The target is an HxlR family transcriptional regulator from Bacillales.

Target sequence: MKFEPDLCRVEDALNIIVGKWKPIILLHLLQAGTQRFSELKSHMPGITQKMLTKQLRELEEEDIVVRKVYAQVPPKVEYSITEYGRTLEPILHAMHEWGTKHQAHREQKERNTKTILE

Starting binder: DEDDAEDFSIDELLFKVRYVLALYEEAVAAGDSAEARRLARYLRRYHRNFLRYLEEDDDDDDEEVIEETEELFRRFWRQ

This is the structural model for those sequences.
Amino acid sequence: MKFEPDLCRVEDALNIIVGKWKPIILLHLLQAGTQRFSELKSHMPGITQKMLTKQLRELEEEDIVVRKVYAQVPPKVEYSITEYGRTLEPILHAMHEWGTKHQAHREQKERNTKTILE
Amino acid sequence: DEDDAEDFSIDELLFKVRYVLALYEEAVAAGDSAEARRLARYLRRYHRNFLRYLEEDDDDDDEEVIEETEELFRRFWRQ
């Protein structure tokens, strides 16, 4: 791939999707489909209610996630990835694949170091 | 199997409380005691969730939503 560093849009994408929680939220919505807030929270041990609220607001603001509200009793609120948000799926997949290769690379380097010292 | 233990975003809580409180007030005005009691159960569950939300130590900028939600609960408890 060729790109010009002065026109690099990689930083724009990273500013939207990088962080501890947003990739995890998106992967759950891609895999499981529509989710309630509590369902999302249950998949992310350690996230607080306030933090998940903030993450979802930011993803909504970028048109990546949509919140649907159902006026019934009791009211129901659901979150889904948008059509636009689904375009991130191959990017997240590629990041996962590279992370897997990198972990294997680190493990091989550690084995080689241990062999030398034996 | 209700919403009692379920967490919501503060934005969801505001919507839920606003919607159910309006129905509750209609039921009270109409003398529909059974419906008013049913709706009050939801409002009490939302209030407990709201109090759990307030206990979290994370900083965020939700002051306006929190103030509106508190006012709605003050209206409920005055009934």

Every structure and binding effect described here is computed, not measured.

Q: With aspartate in place of Glu12, in its first helix, is the binder predicted to retain less affinity than the starting design?

A: No, it is predicted to hold more. Glu12 rests against the target's Val77 and Tyr79. Asp12 keeps those contacts, adding a salt bridge to Arg67 and a hydrogen bond to Tyr79, while the binder's Phe15 gains contact with Tyr70 and Val77. The shorter side chain seems to position the same charge better. This design becomes the baseline.

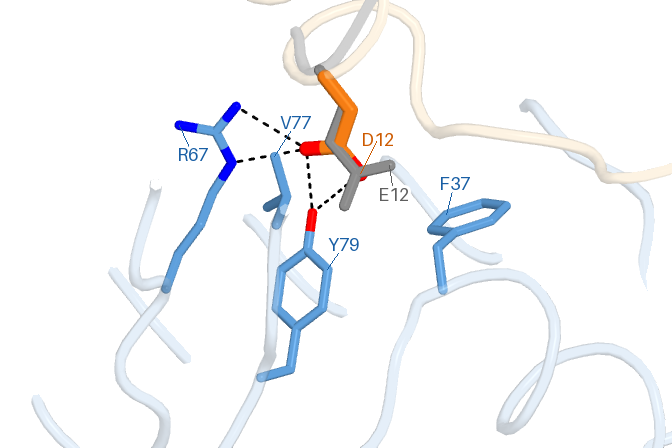
Glu12 to aspartate beside Arg67, Val77 and Tyr79, with the old side chain gray, the new one orange and target residues blue. These views use one predicted model apiece and draw its polar contacts as dashes; some don't hold up in repeat predictions, and the text doesn't count them.

Q: Is leucine in place of Glu6, in the binder's opening loop, likely to harm binding?

A: Yes, it is predicted to be harmful. Glu6 forms a salt bridge with the target's Arg36 and a hydrogen bond with Ser38. Leucine still touches Ser38 but can make neither bond, which probably explains the setback. Glu6 stays.

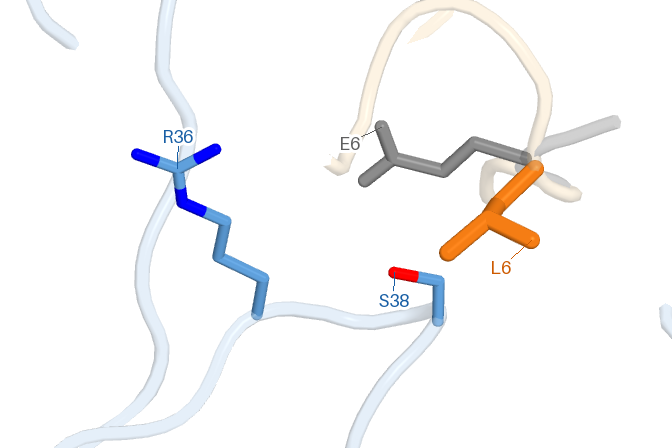
Glu6 to leucine, with the target's Arg36 and Ser38.

Q: Does tryptophan in place of Asp11, in the first helix, improve predicted binding, or is it a liability?

A: Neither; it comes out about neutral. Asp11's salt bridge to the target's Arg57 gives way to tryptophan lying against that arginine, and the backbone hydrogen bond to Arg67 survives. The new packing, plus a salt bridge from the binder's Asp61 to the target's Lys50, may offset the loss. The baseline keeps Asp11.

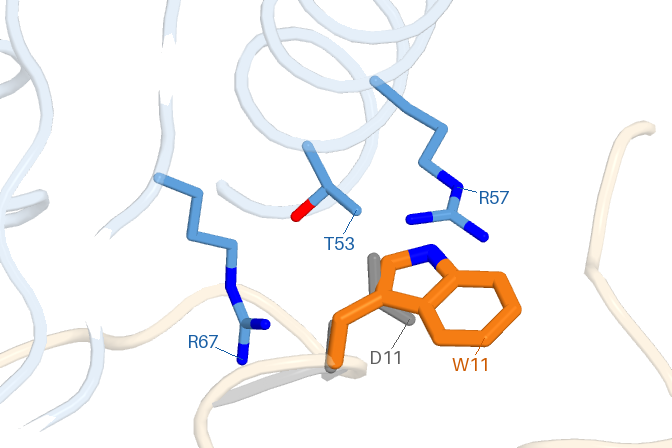
Asp11 to tryptophan, near the target's Thr53, Arg57 and Arg67.

Q: Could arginine in place of Tyr42, in the binder's second helix, weaken the interaction?

A: Yes, the model suggests it does. Tyr42 covers the target's Val73 and Pro74, whereas arginine touches only Pro74. The binder's Tyr19 also loses a hydrogen bond to the target's Ala71 backbone. A broad ring plausibly suits this nonpolar loop better than a flexible, charged chain, so Tyr42 remains.

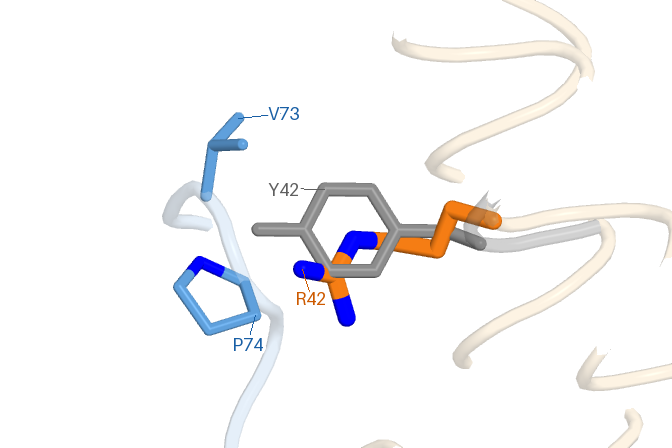
Tyr42 to arginine, with the target's Val73 and Pro74.

Q: If a design with tyrosine in place of Ile10, in the first helix, were built, would it be expected to outbind the baseline?

A: Probably not; it is predicted to fall short. Ile10 only grazes the target's Thr53 and Arg57. Tyr10 gains a backbone hydrogen bond to Thr53, but the binder's Phe15 loses contact with Tyr70 and Val77, and its Asp62 loses a salt bridge to Arg57. The bulkier ring may shift how the helix sits. The mutation is dropped.

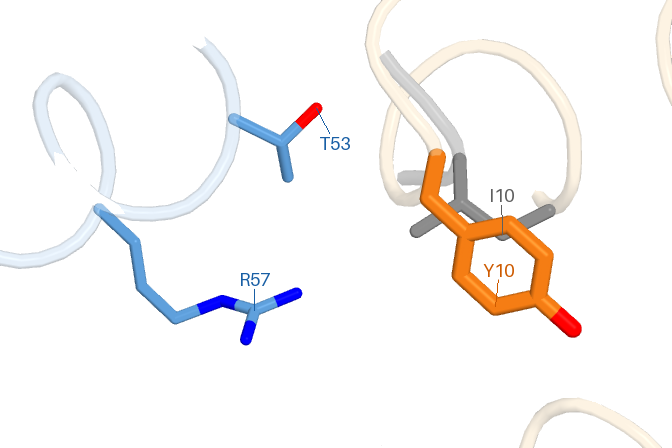
Ile10 to tyrosine, with the target's Thr53 and Arg57.

Q: With glutamate in place of Asp58, in the acidic loop after the second helix, does the binder retain less predicted affinity than the baseline?

A: No, it is computed to hold more. In the baseline, Asp58 has no lasting contact with the target. Glu58 hydrogen-bonds to Thr48, nestles against Thr48, Lys50 and Met51, and makes a backbone hydrogen bond to Lys50. One extra methylene apparently supplies the needed reach. Glu58 joins Asp12 in the new baseline.

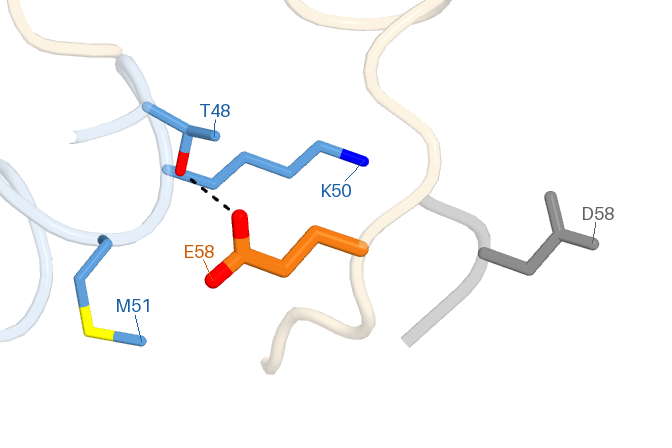
Asp58 to glutamate by the target's Thr48, Lys50 and Met51, with the old binder laid onto the new pose.

Q: Is tyrosine in place of Arg38, in the second helix, likely to hurt binding?

A: No, the predicted effect is neutral. Arg38 just brushes the target's Val73. Tyrosine settles against it, but the binder's Tyr42 loses its own contact there, so one ring appears simply to substitute for another. The baseline is unchanged.

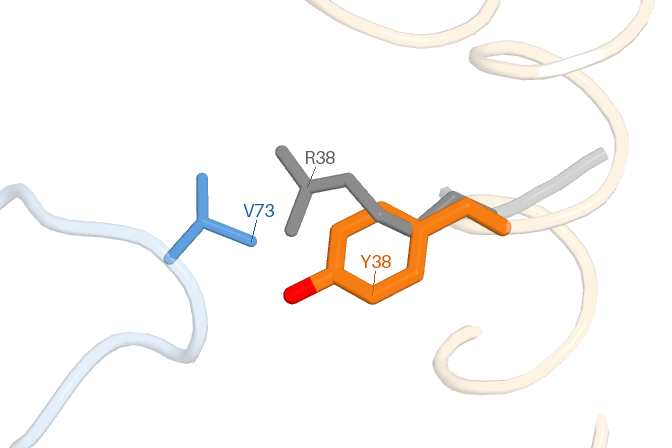
Arg38 to tyrosine, with the target's Val73.

Q: Does glutamate in place of Tyr53, in the second helix, help modelled binding, or is it a liability?

A: It is predicted to be a major liability. Tyr53 lies against the target's Gln49 and Lys50, and glutamate trades that packing for a hydrogen bond to Gln49. The binder's Asn49 and Glu56 both lose hydrogen bonds to that glutamine, and Glu56 also leaves Thr48. The ring seems to support this whole cluster, and it stays.

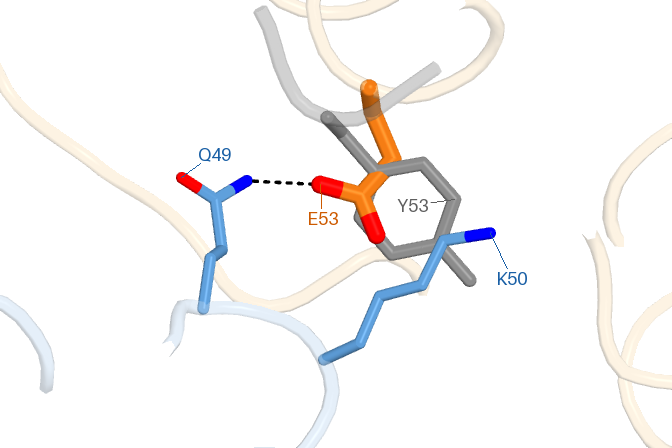
Tyr53 to glutamate, with the target's Gln49 and Lys50.

Q: Could leucine in place of Asp7, in the opening loop, weaken the interaction?

A: Unlikely; predicted binding stays similar. Leucine gives up Asp7's salt bridge to the target's Lys41 but still touches Lys41 and Gln49. That charge pair may contribute little, or nonpolar contact may make up for it. Asp7 is retained.

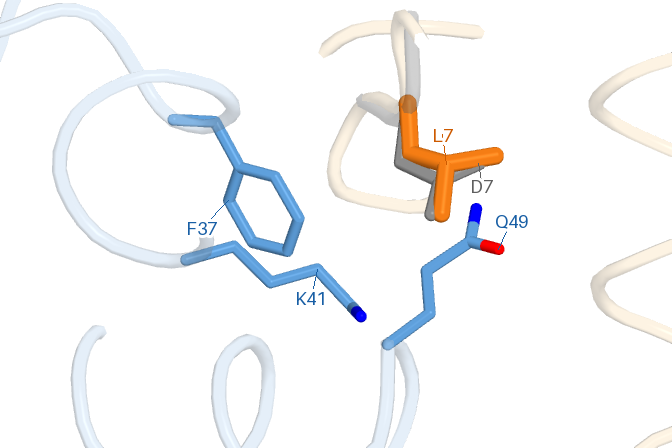
Asp7 to leucine, near the target's Phe37, Lys41 and Gln49.

Q: Suppose isoleucine were put in place of Thr69, in the binder's third helix: would that design be expected to outbind the baseline?

A: Probably not; they are predicted to be even. Neither residue has a persistent contact with the target, so a greasier side chain has little to offer. The binder's Phe15 slips off the target's Val77 without apparent cost. Thr69 stays.

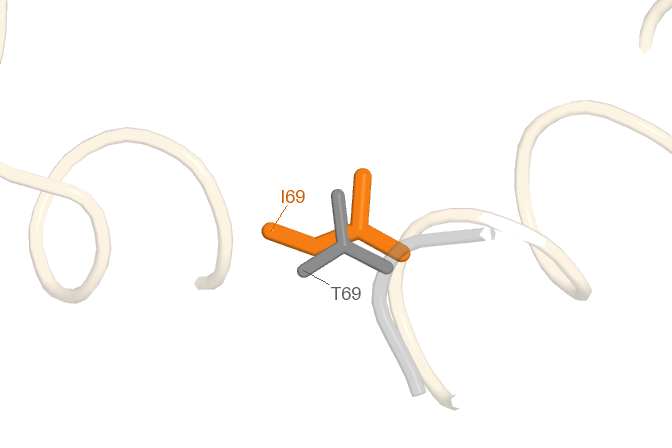
Thr69 to isoleucine, with no target residue close enough to draw.

Q: Does proline in place of Asp59, in the acidic loop, leave the binder with less predicted affinity than the baseline?

A: No, it is predicted to retain about the same. Both residues only skim the target's Lys50. This position seems to tolerate losing its charge and gaining a stiffer backbone, but nothing is won, and the mutation is set aside.

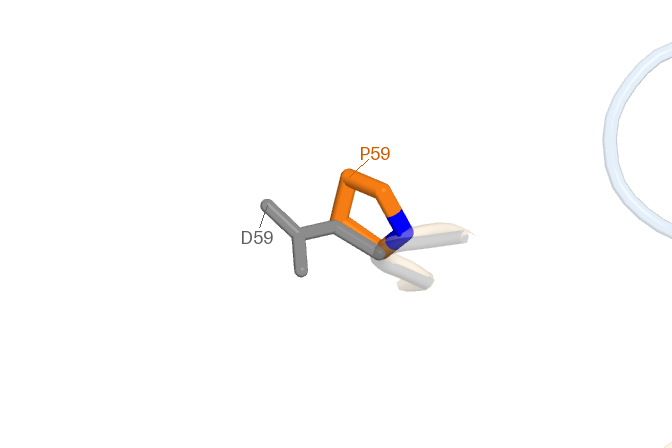
Asp59 to proline, with no target residue near enough to show.

Q: Is arginine in place of Asn49, in the binder's second helix, likely to be harmful to binding?

A: Yes, the prediction is unfavorable. The binder's Asn49 hydrogen-bonds to the target's Gln49, while arginine finds no stable partner. The binder's Asp7 and Glu56 also lose interactions with that glutamine, and new contacts near the binder's N-terminus evidently fail to compensate. A compact amide seems the better fit, so Asn49 remains.

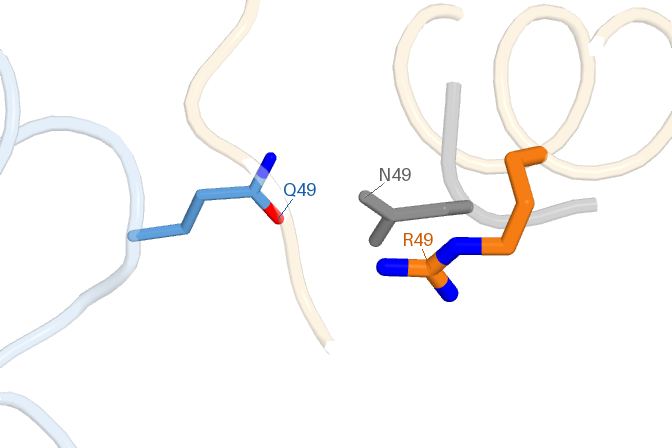
The binder's Asn49 to arginine, with the target's Gln49.

Q: Is serine in place of Asp62, in the acidic loop, a predicted gain for binding or a liability?

A: Neither; it is about neutral. The salt bridge to the target's Arg57 becomes a hydrogen bond. The binder's Asp60 also gains a backbone hydrogen bond to Arg57, while losing its salt bridge to Lys50. These polar exchanges appear to balance, and the baseline keeps Asp62.

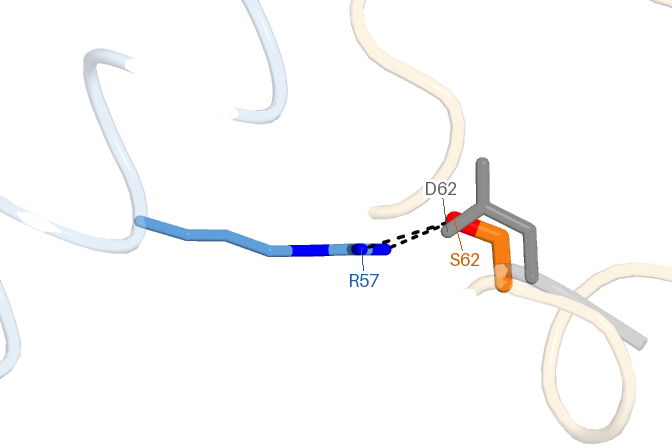
Asp62 to serine, with the target's Arg57.

Q: Could alanine in place of Lys16, in the first helix, weaken the interaction?

A: Unlikely; computed binding stays similar. Lys16 touches the target's Pro75 and hydrogen-bonds to its backbone. Alanine keeps only the touch, and a few neighboring contacts shift. That hydrogen bond looks dispensable, but with no gain, Lys16 stays.

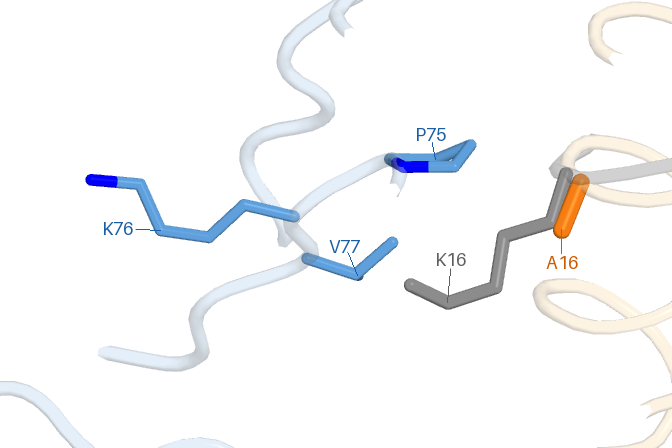
Lys16 to alanine, near the target's Pro75, Lys76 and Val77.

Q: If aspartate in place of that same Lys16 were built, would the design be expected to outbind the baseline?

A: Probably not; it is predicted to fall far short. Aspartate also touches the target's Pro75 without the hydrogen bond, but alanine shows that this loss alone is tolerable. Now the binder's Ser9 loses its hydrogen bond to Tyr79, and Phe15 comes away from Tyr70 and Val77. A negative charge beside nonpolar Pro75, one turn from the binder's Asp12, may unsettle the helix. The mutation is discarded.

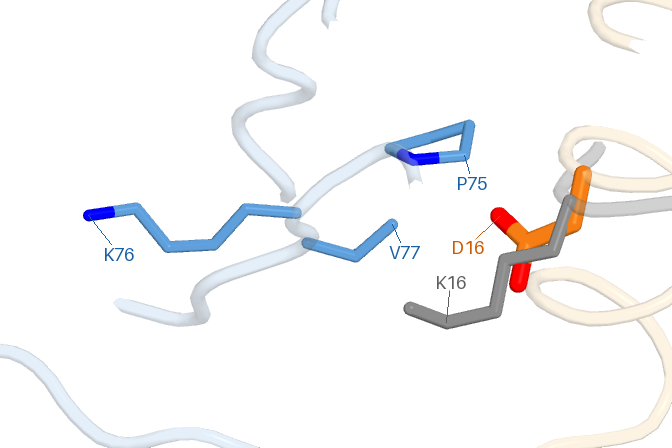
Lys16 to aspartate, near the target's Pro75, Lys76 and Val77.

Q: With asparagine in place of Glu58, in the acidic loop, does the binder retain less predicted affinity than the baseline?

A: Yes, it is predicted to retain less. Glutamate's contacts with the target's Thr48, Lys50 and Met51 dwindle to a faint touch on Lys50. Asparagine is as short as the earlier aspartate, and both do worse than glutamate, which points to reach as the shared problem. Glu58 stays.

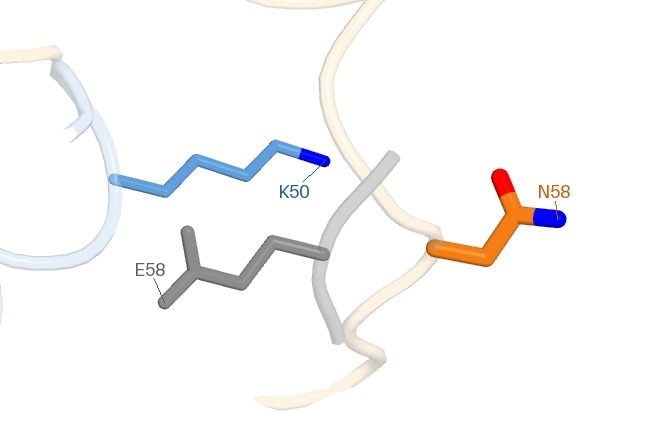
Glu58 to asparagine by the target's Lys50, with the old binder laid onto the new pose.

Q: Is glutamate in place of Asp7, in the opening loop, likely to harm binding?

A: No, it is predicted to be neutral. Glutamate keeps the salt bridge to the target's Lys41 and loses contact with Gln49. Together with the leucine result, this suggests a forgiving position. Asp7 stays.

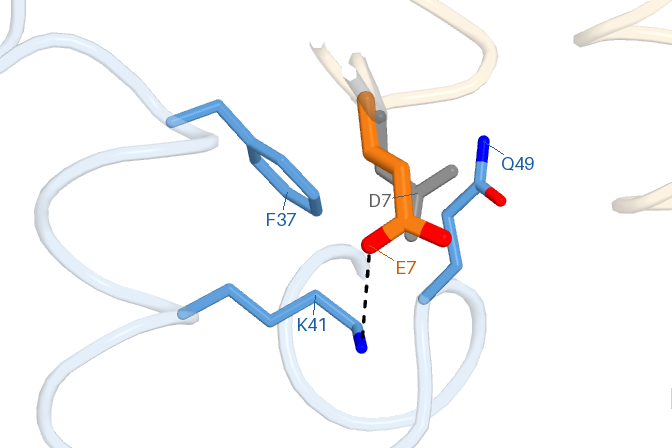
Asp7 to glutamate, near the target's Phe37, Lys41 and Gln49.

The best design carries two mutations, aspartate in place of Glu12 and glutamate in place of Asp58. It is predicted to bind far better than the starting design, with a confidently modelled interface.

Final binder: DEDDAEDFSIDDLLFKVRYVLALYEEAVAAGDSAEARRLARYLRRYHRNFLRYLEEDEDDDDEEVIEETEELFRRFWRQ

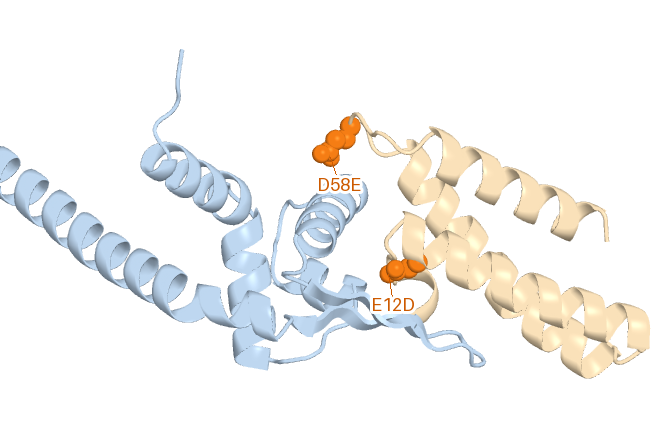
The final complex, with the target pale blue, the binder pale orange and the mutated side chains as orange spheres.

For this target, the predictions favor acidic side chains of the right length: a short aspartate at binder position 12 for the target's Arg67 and Tyr79, a longer glutamate at 58 for Thr48, Lys50 and Met51, and glutamate at 6 for Arg36 and Ser38.

They also favor rings and a compact amide. The binder's Tyr42 covers the target's Val73 and Pro74, while its Tyr53 and Asn49 hold the target's Gln49. The binder's Ser9, Phe15, Tyr19, Val20 and Glu56 contribute contacts too, though none was mutated.

Binder positions 7, 11, 38, 59, 62 and 69 tolerate the substitutions tried, and 16 accepts alanine, so not every salt bridge or hydrogen bond appears essential. The predictions argue most strongly against aspartate at 16 and glutamate at 53, and also against leucine at 6, tyrosine at 10, arginine at 42 or 49, and a shortened side chain at 58.